# Interface mutations in a minibinder against a Hymenochaetales hydrophobin

The starting design is a helical minibinder of 69 residues that sits against loops of a hydrophobin from Hymenochaetales.

Target sequence: MRFNQILTVSFIYLATGAFAQQCNQGGGFFSCSDAQTACNSVTTGTIKLGNQETARQIGGFGSAQVWLTRAKTSATNGNMHDLCVDIFNSCCAGQSFAQKSTIALQNGEQGSVQIIPS

Starting binder sequence: QNLLQRFQKKYPGDKELDKVMELVAKNPGSIDSAEFEKLLKKFGKKNGPEAAKELKALLKAANEGRYID

This is the structural model for those sequences.
């Protein structure tokens, strides 16, 4: 049991090294058409979380919500809309519905963008 | 693991599968509804009763899992 948990964690950790995207992580599901529209609702501008705010819903439509998590309150250093589209393109490919899917922030930022069911 | 994803790929383009999944995605409480059972019955007539039973179980499990995060 603990050996399997260690291997699972190590695999996930290695996936965060160069391009940390995790598709269909279980739980409820959302329609991929709603996810596309939800990604289109995400601002292309910078986002700054509040002093105590570690997560915020940054987009949504129908069955899909888009969330940003960050360890710091500074303005985002990337295009969260584009990260959402990357999740959509990778995790909705060849299917009409998906489950929680996540991409790590880039350029030295700690955090993630997620598409989750509403 | 990705059981619901694999199930979708077994029945590519199946309209009843898409309809029942859309119903549940938009309204998670619809699993016990008459509309849900009607769509599931149509799916089962086309693909067999064991496939319909598996689909219902997968949708219930996914729906219950939305509160684990």
């Amino acid at each position: 049991m603990r050996f399997n948990q260690i291997l699972t964690v190590s695999f996930i950790y290695l996936a965060t090294g160069a391009f940390a995207q995790q598709c269909n992580q279980g739980g409820g599901f959302f329609s991929c058409s709603d996810a596309q529209t939800a990604c289109n609702s995400v601002t292309t501008g910078t986002i700054k979380l509040g002093n105590q705010e570690t997560a915020r819903q940054i987009g949504g439509f129908g069955s899909a919500q888009v969330w940003l998590t960050r360890a710091k309150t500074s303005a985002t250093n990337g295009n969260m809309h584009d990260l959402c589209v990357d999740i959509f393109n990778s995790c909705c490919a060849g299917q009409s519905f998906a489950q929680k899917s996540t991409i790590a922030l880039q350029n030295g930022e700690q955090g993630s963008v997620q598409i989750i069911p509403s | 693991q990705n059981l619901l994803q694999r199930f979708q790929k077994k029945y590519p383009g199946d309209k009843e599968l898409d309809k029942v999944m859309e119903l549940v995605a938009k309204n998670p409480g619809s699993i016990d509804s008459a509309e849900f059972e009607k769509l599931l019955k149509k799916f089962g007539k086309k693909n067999g009763p064991e496939a319909a039973k598996e689909l219902k179980a997968l949708l219930k499990a996914a729906n219950e899992g939305r509160y684990i995060d």

Binder residues L4 (helix 1), M21, V24 and A25 (helix 2), and L59 and A62 (helix 4) surround target F29. Binder Q8, M21, E22 and A25 lie against target F97, while binder Q5 hydrogen-bonds to target Q95. All structures and effects described here are computed, and none has been confirmed by experiment.

Each candidate is made from, and compared with, the template, meaning the best design up to that point. Residues belong to the binder unless marked as the target's.

## The chain ends and flanking positions

The first candidate carries N2T in the N-terminal loop, where N2 only grazes target N24. Assuming the binder acquires this mutation, the complex is predicted to be more stable. T2 rests against target Q99 and hydrogen-bonds to it, which may anchor the loop. L4 also gains contact with target Q99, D18 with target F97 and I68 with target W67, while R66 leaves target G28. This candidate becomes the template.

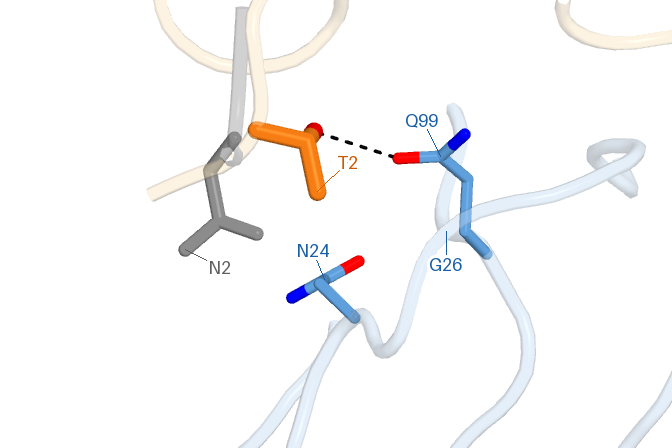
N2T near target N24, G26 and Q99, with the old side chain in gray, the new one in orange and target residues in blue. These views use one predicted model apiece and draw its polar contacts as dashes; the description keeps to bonds found in a majority of the models.

D18Q and N63L together alter a helix 2 residue lying against target F97 and a helix 4 residue that brushes target G28 and F29. Edited in this way, the binder is expected to bind much less strongly. No reliable binding arrangement emerges, and the two mutations' contributions cannot be separated.

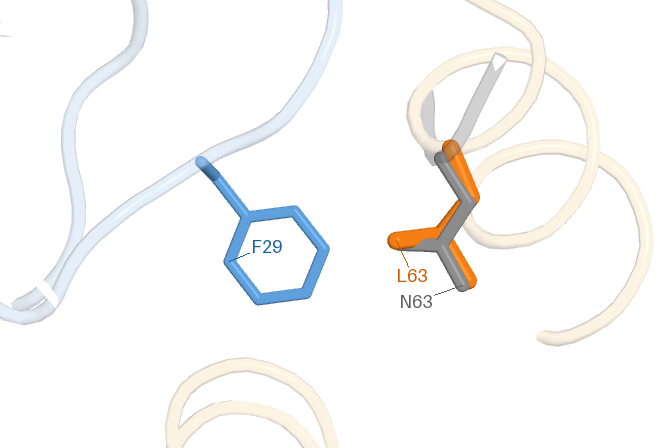
N63L beside target F29, with the candidate superposed on the template's pose.

I68Q replaces a helix 4 side chain that contacts target W67 and I116. Predicted binding after this mutation is far weaker. Q68 finds no steady partner, and neighboring D69 loses its contact with target R70, its salt bridge to target K100 and its backbone hydrogen bond to target Q114. The polar replacement may unsettle the whole C-terminal end.

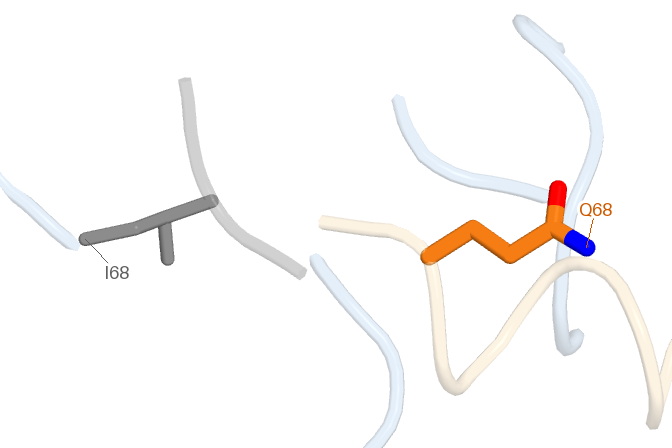
I68Q, with the template binder superposed on the candidate's pose.

## The surface around target F29 and F97

E22D and V24I both fall in helix 2. E22 lies against target F97, near the like charge of target D34, and V24 touches target F29. The computed effect on binding is strongly negative. The binder cannot be placed with confidence, perhaps because the shorter acid covers less of one ring or the larger isoleucine crowds the other.

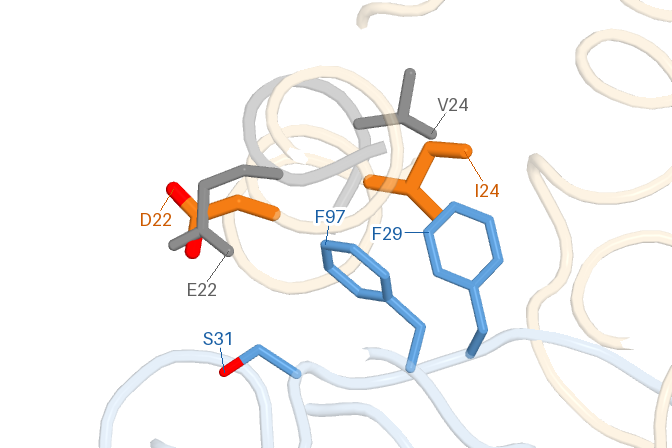
E22D and V24I near target F29, S31 and F97, overlaid on the template's pose.

The next candidate combines M21H with Y67Q. M21 touches both target F29 and F97, whereas Y67 in helix 4 only skims target K100 and I116. With both mutations, the modelled complex is much less stable and has no dependable geometry. A polar imidazole may suit the two phenyl rings poorly, although Y67Q could also contribute.

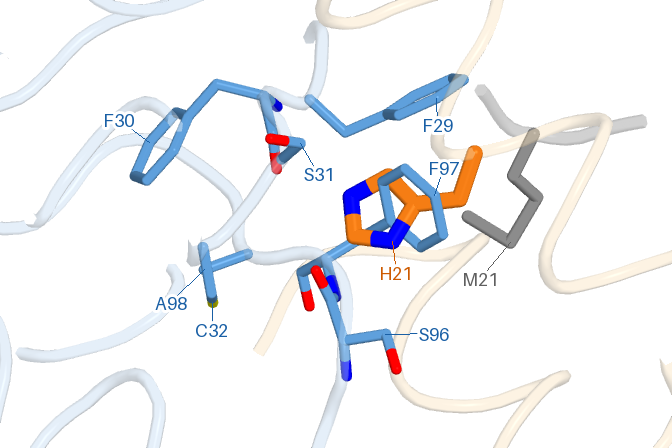
M21H overlaid on the template's pose, among target residues including F29, S31 and F97.

Q8R and V24A change a glutamine that contacts target F97 and hydrogen-bonds to its backbone, and the valine beside target F29. So edited, the binder is predicted to hold the target far less strongly. Its position is uncertain, and either a disrupted hydrogen bond or reduced nonpolar contact could be responsible.

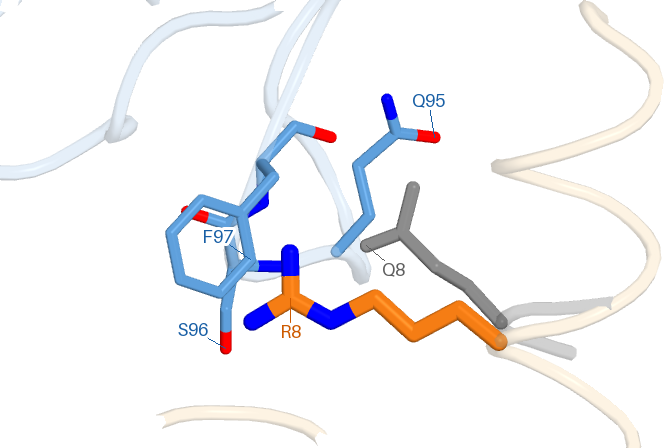
Q8R near target Q95, S96 and F97, superposed on the template's pose.

M21F alone puts an aromatic ring in place of the methionine spanning target F29 and F97. Binding after this mutation is computed to be much weaker, with no well-defined docking. Since phenylalanine is also hydrophobic, the site probably depends on methionine's slender, flexible shape.

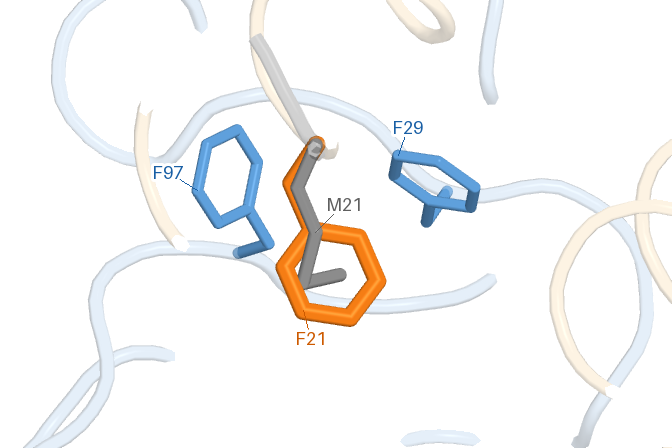
M21F with target F29 and F97, overlaid on the template's pose.

L59Q exchanges the helix 4 leucine against target F29 for an amide of similar size. The predicted effect on binding is sharply negative, and the new contacts cannot be assigned. Glutamine likely pays a price for giving up water beside a nonpolar ring.

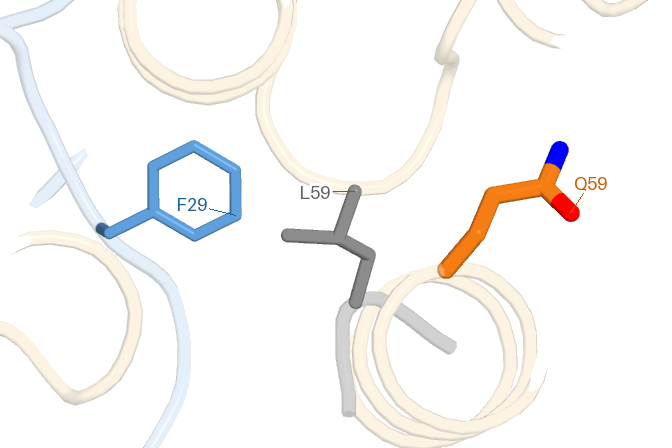
L59Q beside target F29, superposed on the template's pose.

M21L is paired with A62F. M21 bridges the two target rings, while A62 touches target F29 and shares a backbone hydrogen bond with target G28. Should the binder acquire both, the complex is expected to be far less stable. No trustworthy placement results. Branching at position 21, bulk at position 62 or both may spoil the fit.

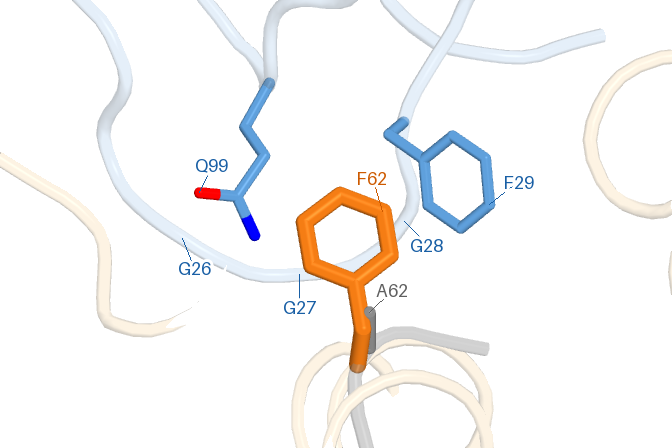
A62F near target G26 to F29 and Q99, overlaid on the template's pose.

A62V makes a smaller addition to the same alanine beside target G28 and F29. With this mutation, the binder is predicted to bind more strongly. V62 lies against both residues, though without the backbone hydrogen bond. Q8 gains a hydrogen bond to the backbone of target S96, and R66 returns to target G28. Valine plausibly fills the space beside the target's glycine without crowding it. I68 leaves target W67 and I116, and D69 leaves target R70, so losing those contacts alone seems not to explain the I68Q result. The template now carries N2T and A62V.

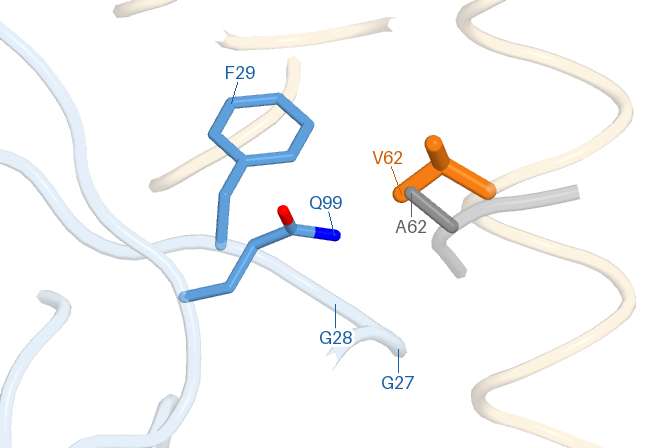
A62V with target G27, G28, F29 and Q99.

## Helices 1 and 2 along target Q95 to Q99

Q5W replaces the helix 1 glutamine that touches target N24 and hydrogen-bonds to target Q95. Modelled binding after this mutation is far weaker, and the binder's orientation is unresolved. A bulky indole probably cannot reproduce the amide's fit among these polar residues.

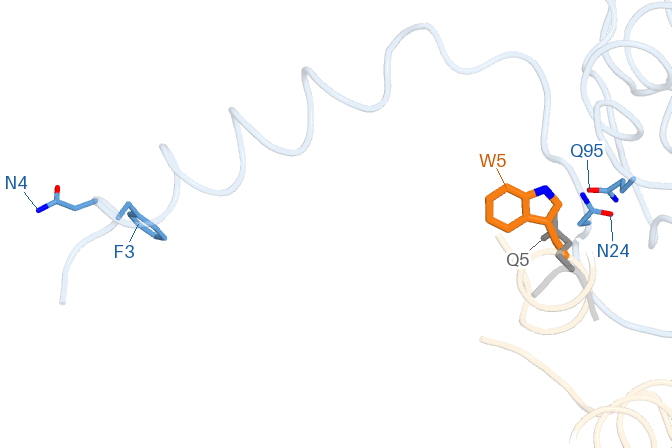
Q5W with target F3, N4, N24 and Q95.

E22F removes the acid that rests on target F97 close to target D34. Its expected effect on binding is strongly negative. No credible arrangement is found, so any relief of charge repulsion appears to be outweighed. Taken with the candidate containing E22D, this may point to a need for glutamate's length and flexibility.

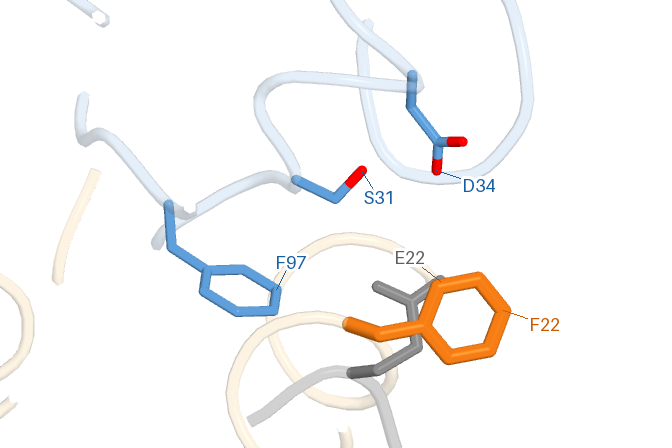
E22F near target S31, D34 and F97, superposed on the template's pose.

D18P changes another helix 2 contact with target F97. Once the binder acquires it, the complex is predicted to be much less stable, with no settled binding mode. Proline lacks a backbone amide hydrogen and may distort the helix that presents M21.

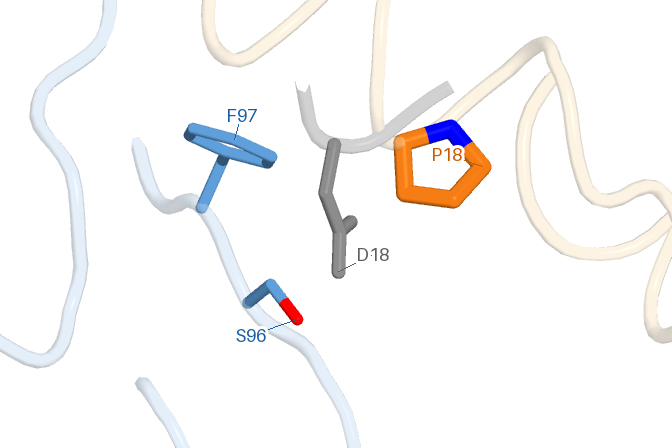
D18P with target S96 and F97.

L4Y and Q8M come together in helix 1. L4 contacts target F29 and Q99, and Q8 hydrogen-bonds to the backbone of target S96 and F97. Carrying both, the binder is computed to bind far less strongly. Its contacts are uncertain. Methionine cannot supply glutamine's hydrogen bonds and tyrosine may be too large, but neither cause is isolated.

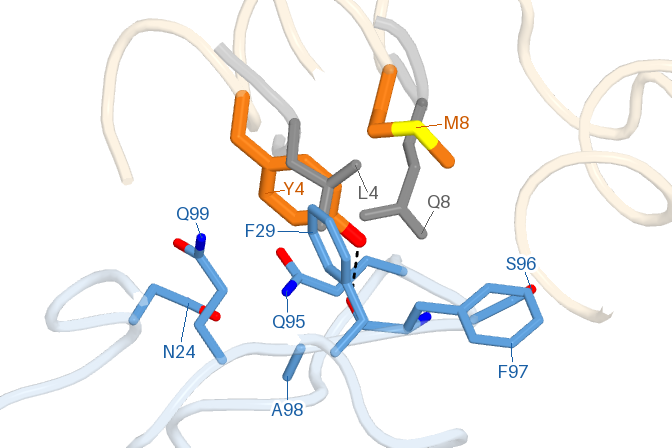
L4Y and Q8M with target N24, F29 and Q95 to Q99.

## Helix 1 and its adjoining loops

T2N and P12K restore the original asparagine and replace a loop proline. T2 touches target N24 and hydrogen-bonds to target Q99, whereas P12 has no consistent target contact. Predicted binding after the pair is stronger. N2 now hydrogen-bonds to both target Q99 and the backbone of target N24, while K12 just reaches target G94. Asparagine makes neither bond in the starting design, so its value may depend on the surrounding sequence. The gain cannot be assigned to either mutation, and both pass into the template.

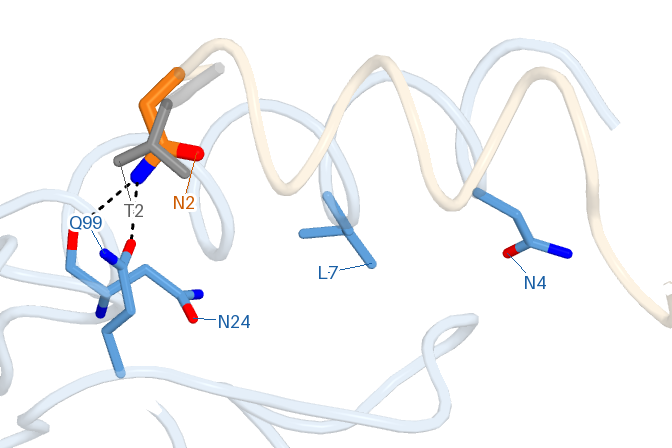
T2N with target N4, L7, N24 and Q99.

L4I swaps the leucine against target F29 and Q99 for its isomer. The modelled effect on binding is strongly negative. I4 keeps target F29 but loses target Q99, D18 leaves target F97, and V62 leaves target G28. New contacts form from Q8 to target Q95 and from K9 to target G94, D18 hydrogen-bonds to target S96, and E22 is no longer near target D34, but these changes evidently do not compensate. Branching closer to the backbone may shift how the whole binder sits.

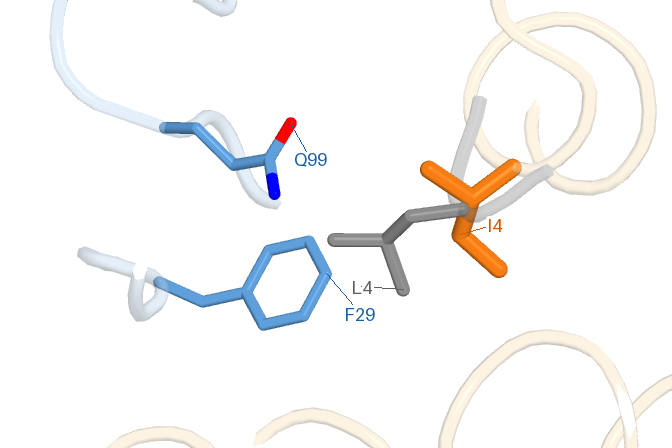
L4I with target F29 and Q99.

## The C-terminal turn of helix 2

A25G removes a methyl group that touches target F29 and F97. Assuming this change, the complex is expected to be far less stable. No clear docking remains, and glycine probably both leaves a gap and loosens the helix.

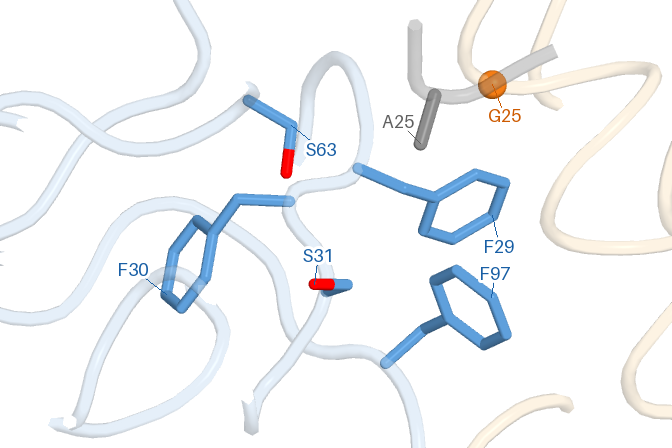
A25G with target F29, F30, S31, S63 and F97.

K26P replaces a lysine in marginal contact with target D34. If mutated this way, the binder is predicted to bind much less strongly, and its placement is unreliable. So slight a contact explains little, and distortion of the helix next to A25 is the likelier cause.

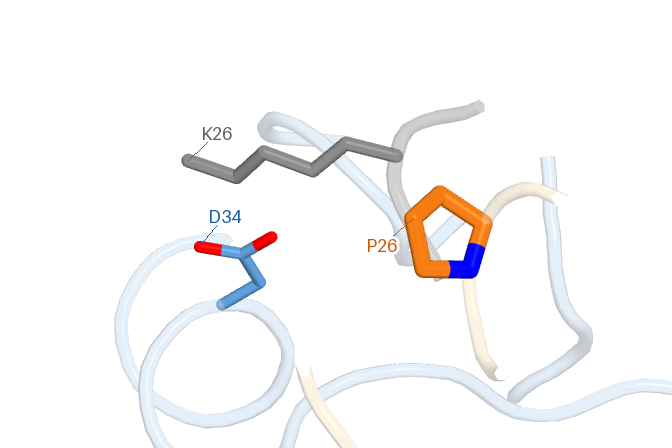
K26P beside target D34.

## What the target wants from a binder

The best design is the candidate made by T2N and P12K. Because position 2 has reverted, it differs from the start only by P12K and A62V. Its predicted binding is far better than the starting design's, and its interface is modelled with confidence.

Final binder sequence: QNLLQRFQKKYKGDKELDKVMELVAKNPGSIDSAEFEKLLKKFGKKNGPEAAKELKALLKAVNEGRYID

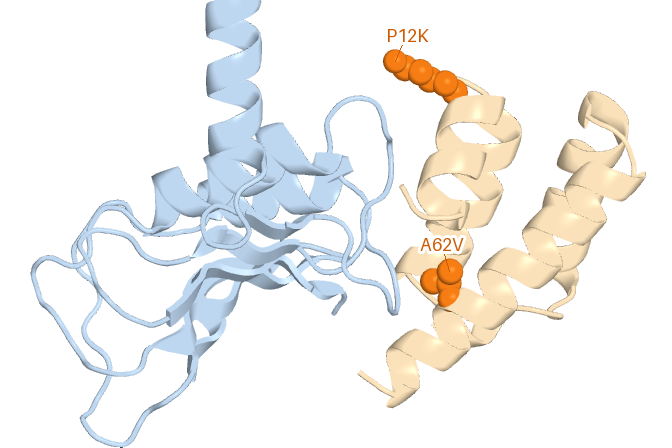
The final complex, with the target in pale blue, the binder in pale orange and side chains that differ from the start as orange spheres.

The predictions favor a closely fitted nonpolar pocket for target F29, built from L4, M21, V24, A25, L59 and V62. M21 and A25 also cover target F97, alongside D18 and E22. Shape appears to matter as well as hydrophobicity: leucine is preferred to isoleucine at position 4, methionine to phenylalanine at 21, alanine to glycine at 25, and valine to alanine at 62.

Around this pocket, the predictions favor neutral hydrogen-bonding side chains: asparagine or threonine at position 2 reaching target Q99, Q5 pairing with target Q95, and Q8 holding the backbone of target S96 and F97. Lysine at position 12 is supported only in combination with N2. They disfavor aromatic replacements at positions 5, 21 and 22, glutamine in place of L59 or I68, and proline in helix 2.